Scientist: What surface does this minibinder cover on its target, a polymerase nucleotidyl transferase domain-containing protein from Methanosarcinales?

The target sequence is MIDKTAIRDKVVRRFLAEKMDIIVSKFNSEKLTLFGSHAWGTPTDESDIDLIIVSDVFNGQKFTGRMAQFLKEVWFSEHIDAICYTPEEFDRKKRENDTVNKAAKNGISII

The starting binder is GIIMTVKELREKMKEVKIPKKEVKKYPELSYILYVIQNPDQFEDDEEIDFEIIFEDPIKELEELKKNLSEDKKKEVDKMIEVLKKILNQ

Computed backbone of the complex, before any changes:
């Protein structure tokens, strides 16, 4: 169980306070990782909240449609970029994709 | 449905200077921007089904256009024309 109080970024804390219940209930996420400037950088007013979401609910869904579904269900006042994987895809992508590898190594595990 | 590849969408949008800040306020338009900006997250031949993913992106672009400078309005008009061709409107 990840202690969400360790996240000090105010925008991310507000996002989680507002949307964690929907993320868990609608997407049954087994892993939620924060990456990008809100995790390891200096975010600006224009910085996206960058997330990786891992869940079995994405099985049978085209990768190209998953972020659109997430954004519709988890609407927030700041822009969200959500990369949505099944567990098998995430295991493969963290070995094959530099962005996903960095997120897995340096990101903040929320779930 | 109306289907095209990620590569085809990028090619059709390559001459459009998407007004990123304004587009990000709309979930469906944000998705188009994300596909364009993140080539490492998609295979070129992955298919996008516009009827499944989008409800009415042209309506969103028309709303967004109302409060833009003329330069940005021209770019949004390019997006509208691309989407009209994709959606056969």
């Amino acid at each position: 169980m990840i202690d969400k109080t360790a996240i000090r970024d105010k925008v991310v804390r507000r996002f989680l306070a507002e949307k964690m219940d929907i993320i868990v209930s609608k997407f049954n996420s087994e892993k939620l990782t924060l990456f990008g400037s809100h995790a390891w950088g200096t975010p600006t007013d224009e910085s996206d909240i960058d997330l990786i979401i891992v869940s079995d609910v994405f099985n049978g869904q085209k990768f190209t449609g998953r972020m659109a579904q997430f954004l519709k269900e988890v609407w927030f006042s700041e822009h969200i970029d959500a990369i949505c994987y099944t567990p098998e895809e995430f295991d493969r992508k963290k070995r094959e994709n530099d962005t996903v590898n960095k997120a897995a190594k340096n990101g903040i595990s929320i779930i | 449905g109306i289907i095209m590849t990620v590569k085809e969408l990028r090619e059709k949008m390559k001459e459009v200077k998407i007004p990123k800040k304004e587009v990000k306020k709309y979930p469906e338009l944000s998705y188009i921007l994300y596909v364009i900006q993140n080539p490492d997250q998609f295979e070129d031949d992955e298919e996008i089904d516009f009827e499944i993913i989008f409800e009415d992106p042209i309506k969103e672009l028309e709303e967004l256009k109302k409060n833009l400078s003329e330069d940005k309005k021209k770019e949004v008009d390019k997006m509208i024309e691309v989407l009209k061709k994709i959606l056969n409107q």

Colleague: It covers the target helix bearing F63, T64, M67 and A68, nearby W75 and H79, and acidic D48 and D81. All structures and outcomes here are computed predictions, untested by experiment.

Scientist: Let replaced residues always be the binder's, and their contact partners the target's. What about K24->Q + E46->K + F54->L?

Colleague: K24 forms a salt bridge with D48 and touches H79, E46 rests against T64, and F54 grazes K72. The design ranks far worse. The model cannot place it reliably; altered charges may contribute, but no replacement is isolated.

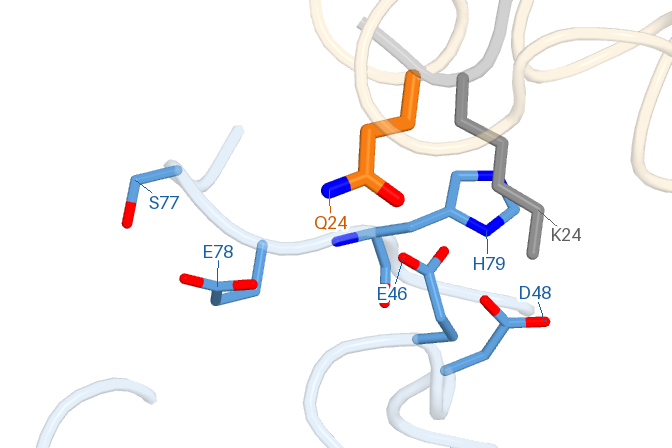
K24->Q near target D48 and H79, with the old side chain gray, the new orange and target residues blue. In every panel, a dashed line is a polar contact in that particular model; some don't hold up in repeat predictions, and the text doesn't count them.

Scientist: And K25->E + Y31->N?

Colleague: K25 brushes W75. Y31, in helix 3, lies against T64, M67 and A68 and hydrogen-bonds to the T64 backbone. Binding is far less likely, by the model. No dependable pose emerges, and asparagine is probably too short to stand in for tyrosine.

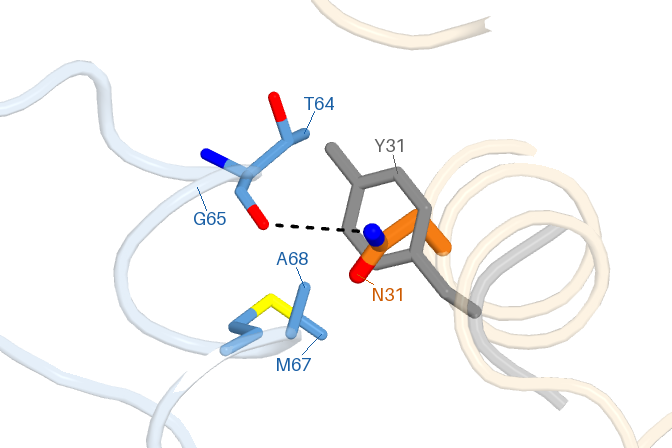
Y31->N near target T64, M67 and A68.

Scientist: What happens with S30->T + Y34->F + E47->N?

Colleague: S30 touches H79, and Y34 touches M67 and D81. E47, in strand 2, pairs with K62 and hydrogen-bonds through its backbone to T64. The combination is predicted to be strongly deleterious. Its placement is uncertain, perhaps because asparagine cannot keep that salt bridge.

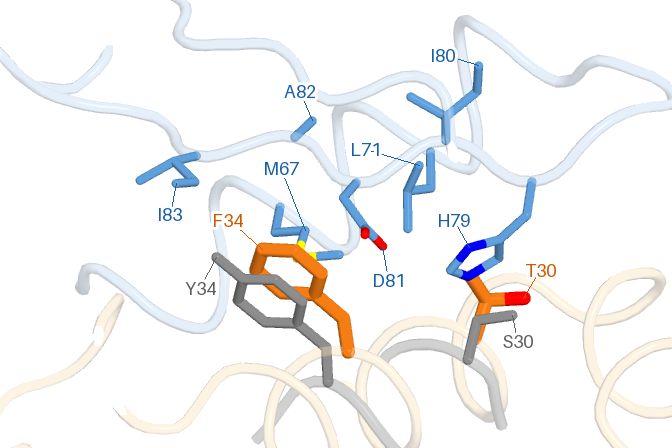
S30->T + Y34->F near target M67, H79 and D81.

Scientist: How about S30->G + E46->F + E47->N?

Colleague: The old residues meet H79, T64 and K62. This ranks far worse too, with no reliable pose. The recurring E47->N is a suspect, though glycine may also weaken the binder's helix.

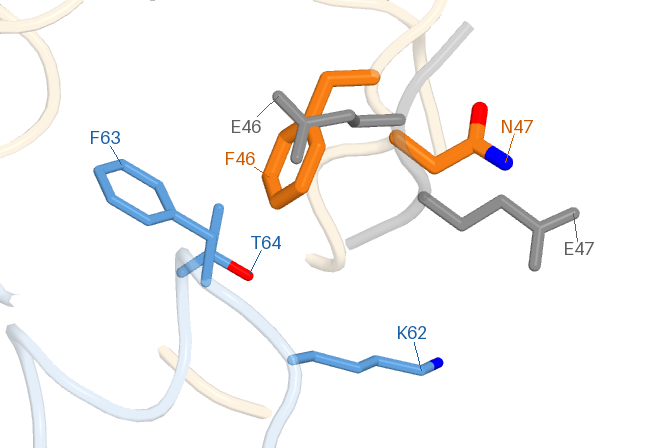
E46->F + E47->N near target K62, F63 and T64.

Scientist: What does K25->E do alone?

Colleague: This helix 2 lysine only skims W75, yet the replacement is predicted to be deleterious. The pose becomes uncertain, which so faint a contact does not explain.

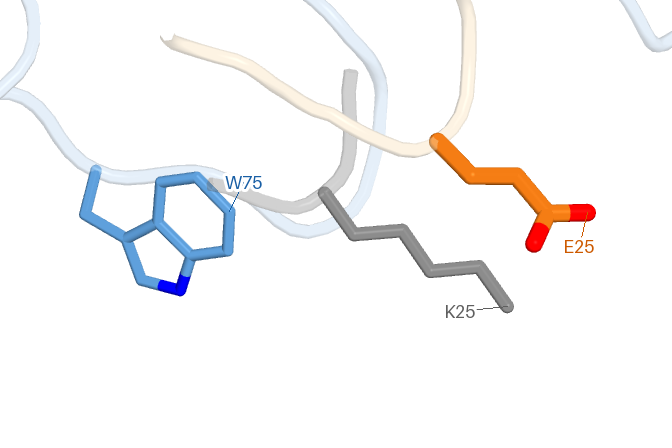
K25->E near target W75, with the variant laid onto the earlier pose.

Scientist: And P27->K?

Colleague: P27, in helix 3, sits against L71 and W75. The prediction is neutral. Lysine keeps the W75 contact, while binder E28 loses its salt bridge to target K72, suggesting that bridge is dispensable.

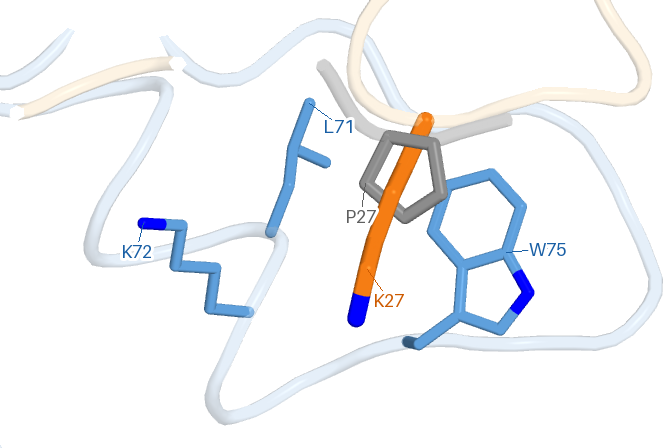
P27->K near target L71, K72 and W75.

Scientist: What about K24->W + P27->I?

Colleague: K24 meets D48 and H79; P27 meets L71 and W75. The design ranks about the same. Tryptophan spreads over W75, S77, E78 and H79, and isoleucine adds K72. These gains may merely offset losses, including the bridge to target D48.

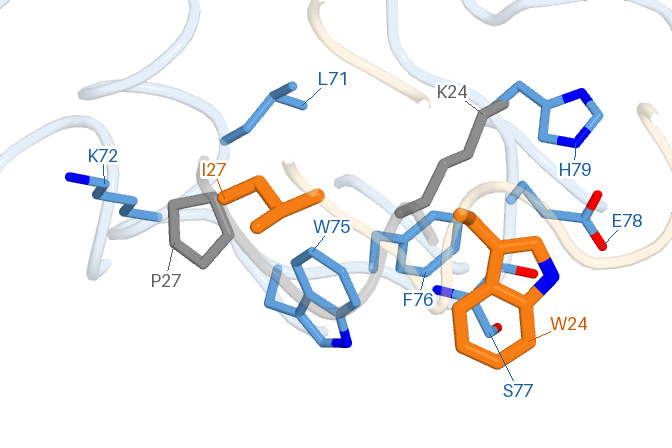
K24->W + P27->I near target L71, W75 and H79, with the old binder laid onto the new pose.

Scientist: And V6->T?

Colleague: V6, in helix 1, hardly reaches T64. The replacement is predicted to be neutral. Threonine is similar in size and stays just as peripheral, which probably explains it.

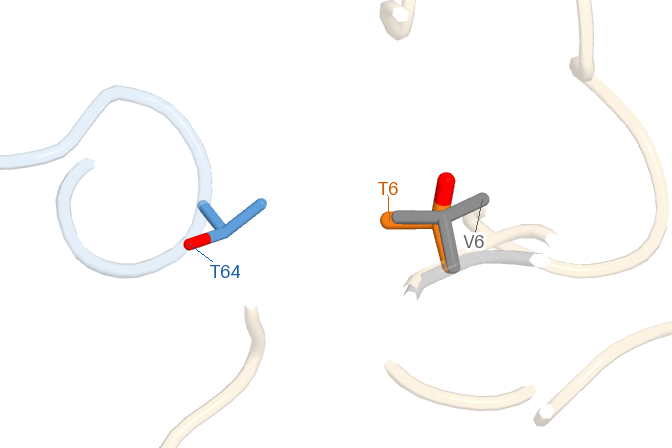
V6->T near target T64.

Scientist: What does I53->Y do?

Colleague: This loop isoleucine touches G65, and its backbone hydrogen-bonds to K72. The design ranks better and replaces the starting binder as the working design. Tyrosine keeps those contacts, extends over T64 and A68, and hydrogen-bonds to T64 and the G65 backbone. A ring with a polar tip seems to suit these small residues, which leave backbone accessible.

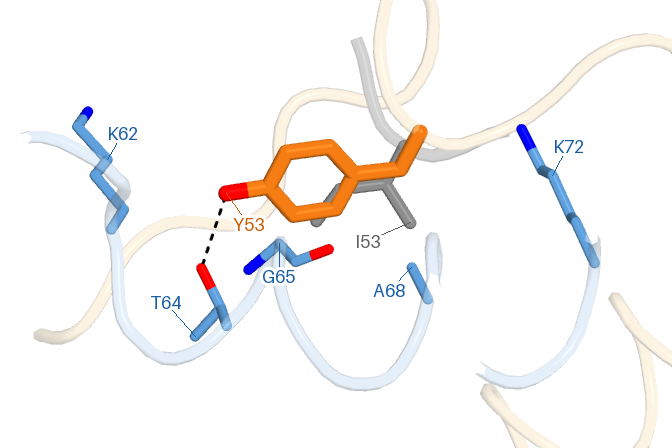
I53->Y near target T64, G65, A68 and K72.

Scientist: How does K24->H + Y26->T + I48->T compare?

Colleague: K24 meets D48 and H79, Y26 brushes W75, and I48, in strand 2, presses against T64. The set is predicted to destabilize the complex greatly. The pose shifts: histidine lies along W75 and H79, T48 has no lasting contact, and binder Y31 loses its hydrogen bond to target T64. Weaker packing there is a plausible cause.

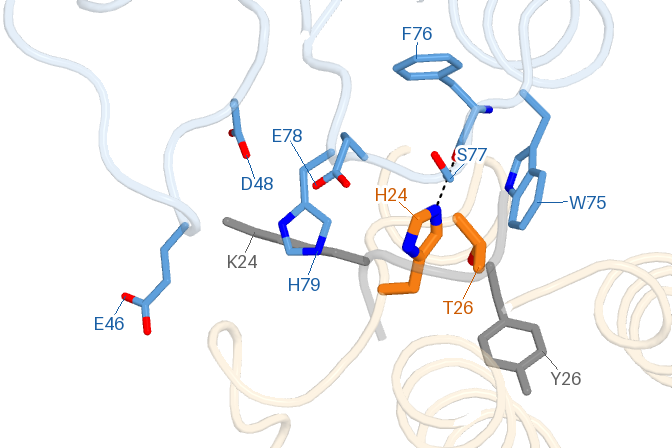
K24->H + Y26->T near target D48, W75 and H79.

Scientist: And K25->R + Y34->S + Q37->K?

Colleague: K25 grazes W75, Y34 lies against M67 and D81, and Q37 has no steady partner. Together they are predicted to be beneficial, and all join the working design. R25 makes a backbone hydrogen bond to W75, S34 keeps M67 and hydrogen-bonds to H79 and D81, and K37 pairs with D48. A small hydroxyl and a positive charge plausibly suit this acidic patch, though the credit cannot be divided.

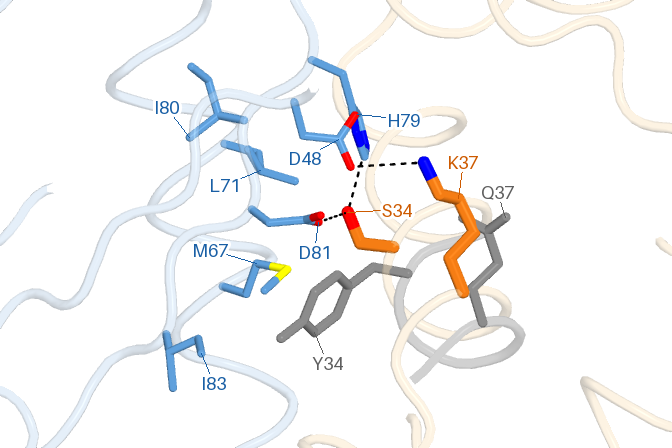
Y34->S + Q37->K near target D48, M67, H79 and D81.

Scientist: What about Y31->H + E47->A?

Colleague: Y31 now covers M67, A68 and L71 while bonding to the T64 backbone; E47 holds K62 and T64. The model finds this design far less likely to bind and gives no trustworthy pose. Histidine's shorter reach and alanine's lack of charge could both matter.

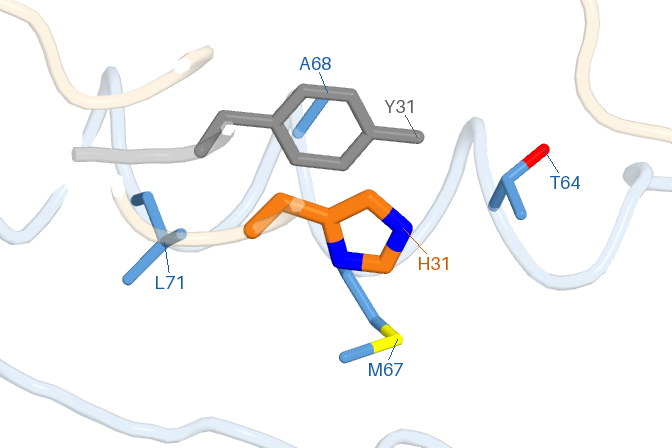
Y31->H near target T64, M67, A68 and L71.

Scientist: And R25->F?

Colleague: R25 has that backbone bond to W75. The ranking hardly moves, so arginine stays. Phenylalanine only skims W75, suggesting that neither the bond nor a positive charge is essential here.

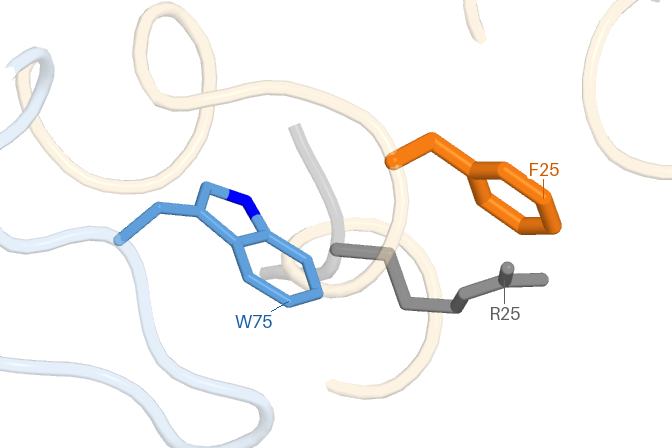
R25->F near target W75.

Scientist: What happens with Y31->I?

Colleague: The tyrosine spans M67, A68, L71 and the T64 backbone. Replacing it is predicted to be strongly deleterious. Isoleucine touches only T64, without the hydrogen bond. Hydrophobicity alone appears insufficient, and a need for tyrosine's reach also fits the asparagine and histidine designs.

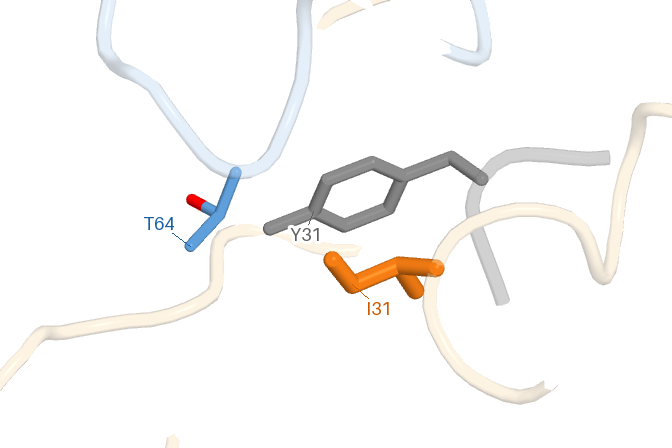
Y31->I near target T64, with the old binder laid onto the new pose.

Scientist: How about N38->F + Q41->I?

Colleague: In this loop, N38 hydrogen-bonds to D81, while Q41 touches I83 and hydrogen-bonds to Y85. The pair is predicted to stabilize the complex and enters the working design. F38 settles against F35, D81 and T99, and I41 against F63, I83 and T99. Covering this largely nonpolar patch probably outweighs the lost bonds, though neither replacement is assessed alone.

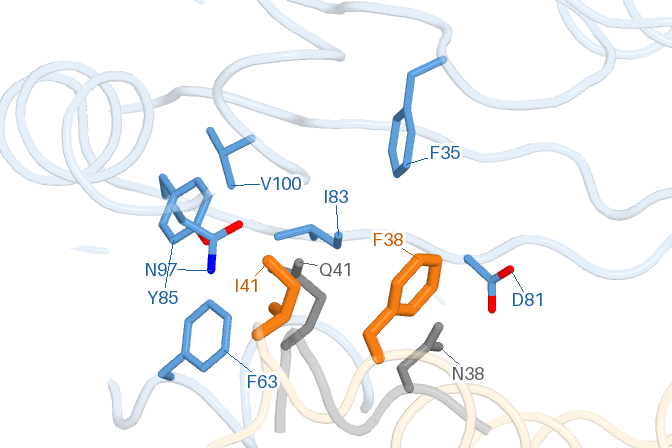
N38->F + Q41->I near target F35, F63, D81 and I83.

Scientist: And S30->W?

Colleague: S30 now only brushes H79 and I80. The effect is predicted to be neutral, and serine stays. Tryptophan rests on H79, but binder F38 loses target T99, possibly an even trade.

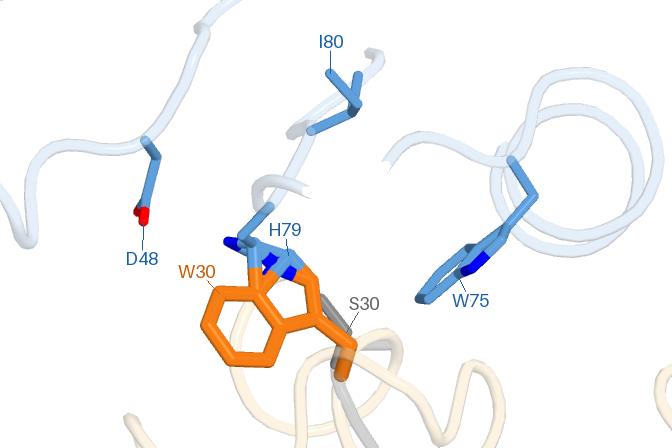
S30->W near target H79 and I80.

Scientist: What about P27->K + I48->E?

Colleague: P27 lies against W75, and I48 against T64. The design ranks far worse. Lysine keeps W75, but glutamate finds no steady partner, and binder E46 loses target T64 while binder E47 loses target K62. Since P27->K was neutral in the starting binder, I48->E is the likelier cause.

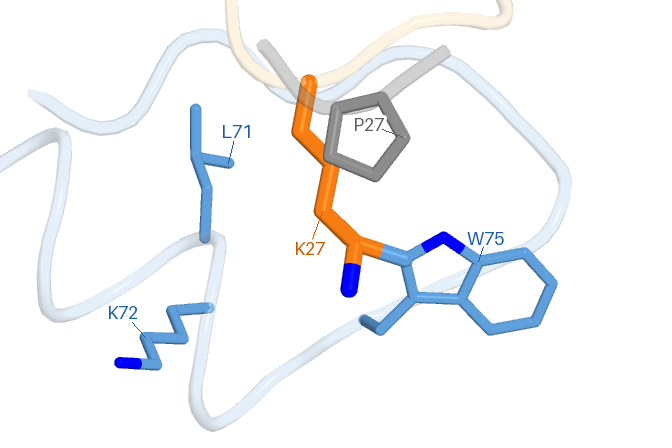
P27->K near target L71, K72 and W75.

Scientist: And F42->Y + Y53->F?

Colleague: F42 covers F63, T64 and M67; Y53 lies along T64, G65 and A68, hydrogen-bonding to the first two. This design is less likely to bind, by the model. Y42 loses T64, and F53 keeps its packing but lacks those hydrogen bonds. Either the added or the removed hydroxyl could be responsible.

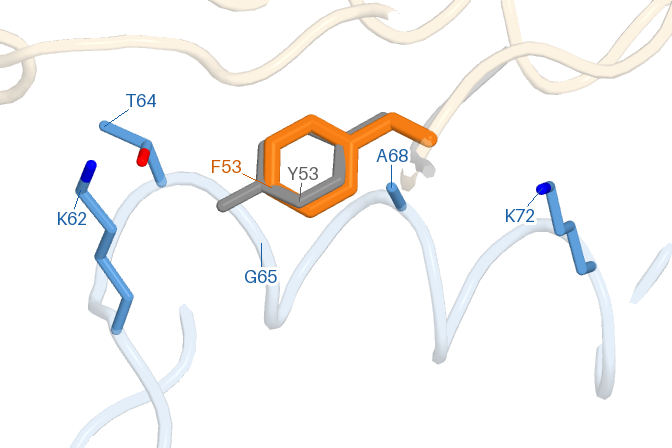
Y53->F near target T64, G65 and A68.

Scientist: Which design ranks best overall?

Colleague: The working design with K25->R + Y34->S + Q37->K + N38->F + Q41->I + I53->Y. It ranks far better than the start, and its interface is predicted with confidence.

Its sequence is GIIMTVKELREKMKEVKIPKKEVKRYPELSYILSVIKFPDIFEDDEEIDFEIYFEDPIKELEELKKNLSEDKKKEVDKMIEVLKKILNQ

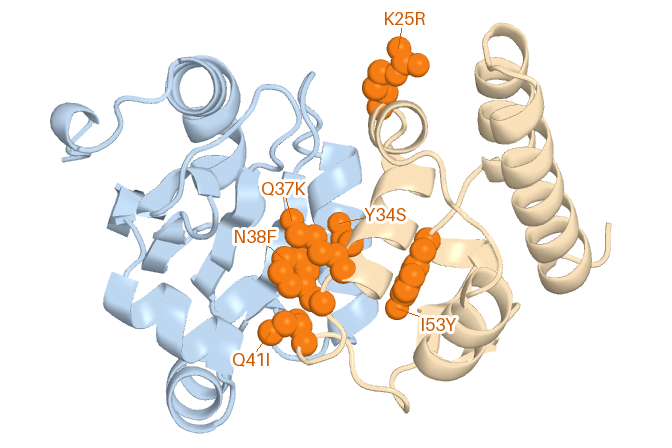
The final complex, with the target pale blue, the binder pale orange and side chains that differ from the start as orange spheres.

Scientist: So what does this target want from a binder?

Colleague: The predictions favor surrounding target T64 and its helix with binder tyrosines at 31 and 53, which both pack and hydrogen-bond. Less directly, combined replacements support phenylalanine at 42, isoleucine at 48 and glutamate at 47 facing target K62. They also favor hydrophobic side chains at binder 38 and 41 against target F35, F63 and I83, with serine at 34 and lysine at 37 by the acidic patch.

Binder positions 25, 27 and 30 tolerate some larger side chains without a predicted gain. The model disfavors shortening binder Y31, placing glutamate at 25 and, probably, making 48 polar or removing the charge at 47.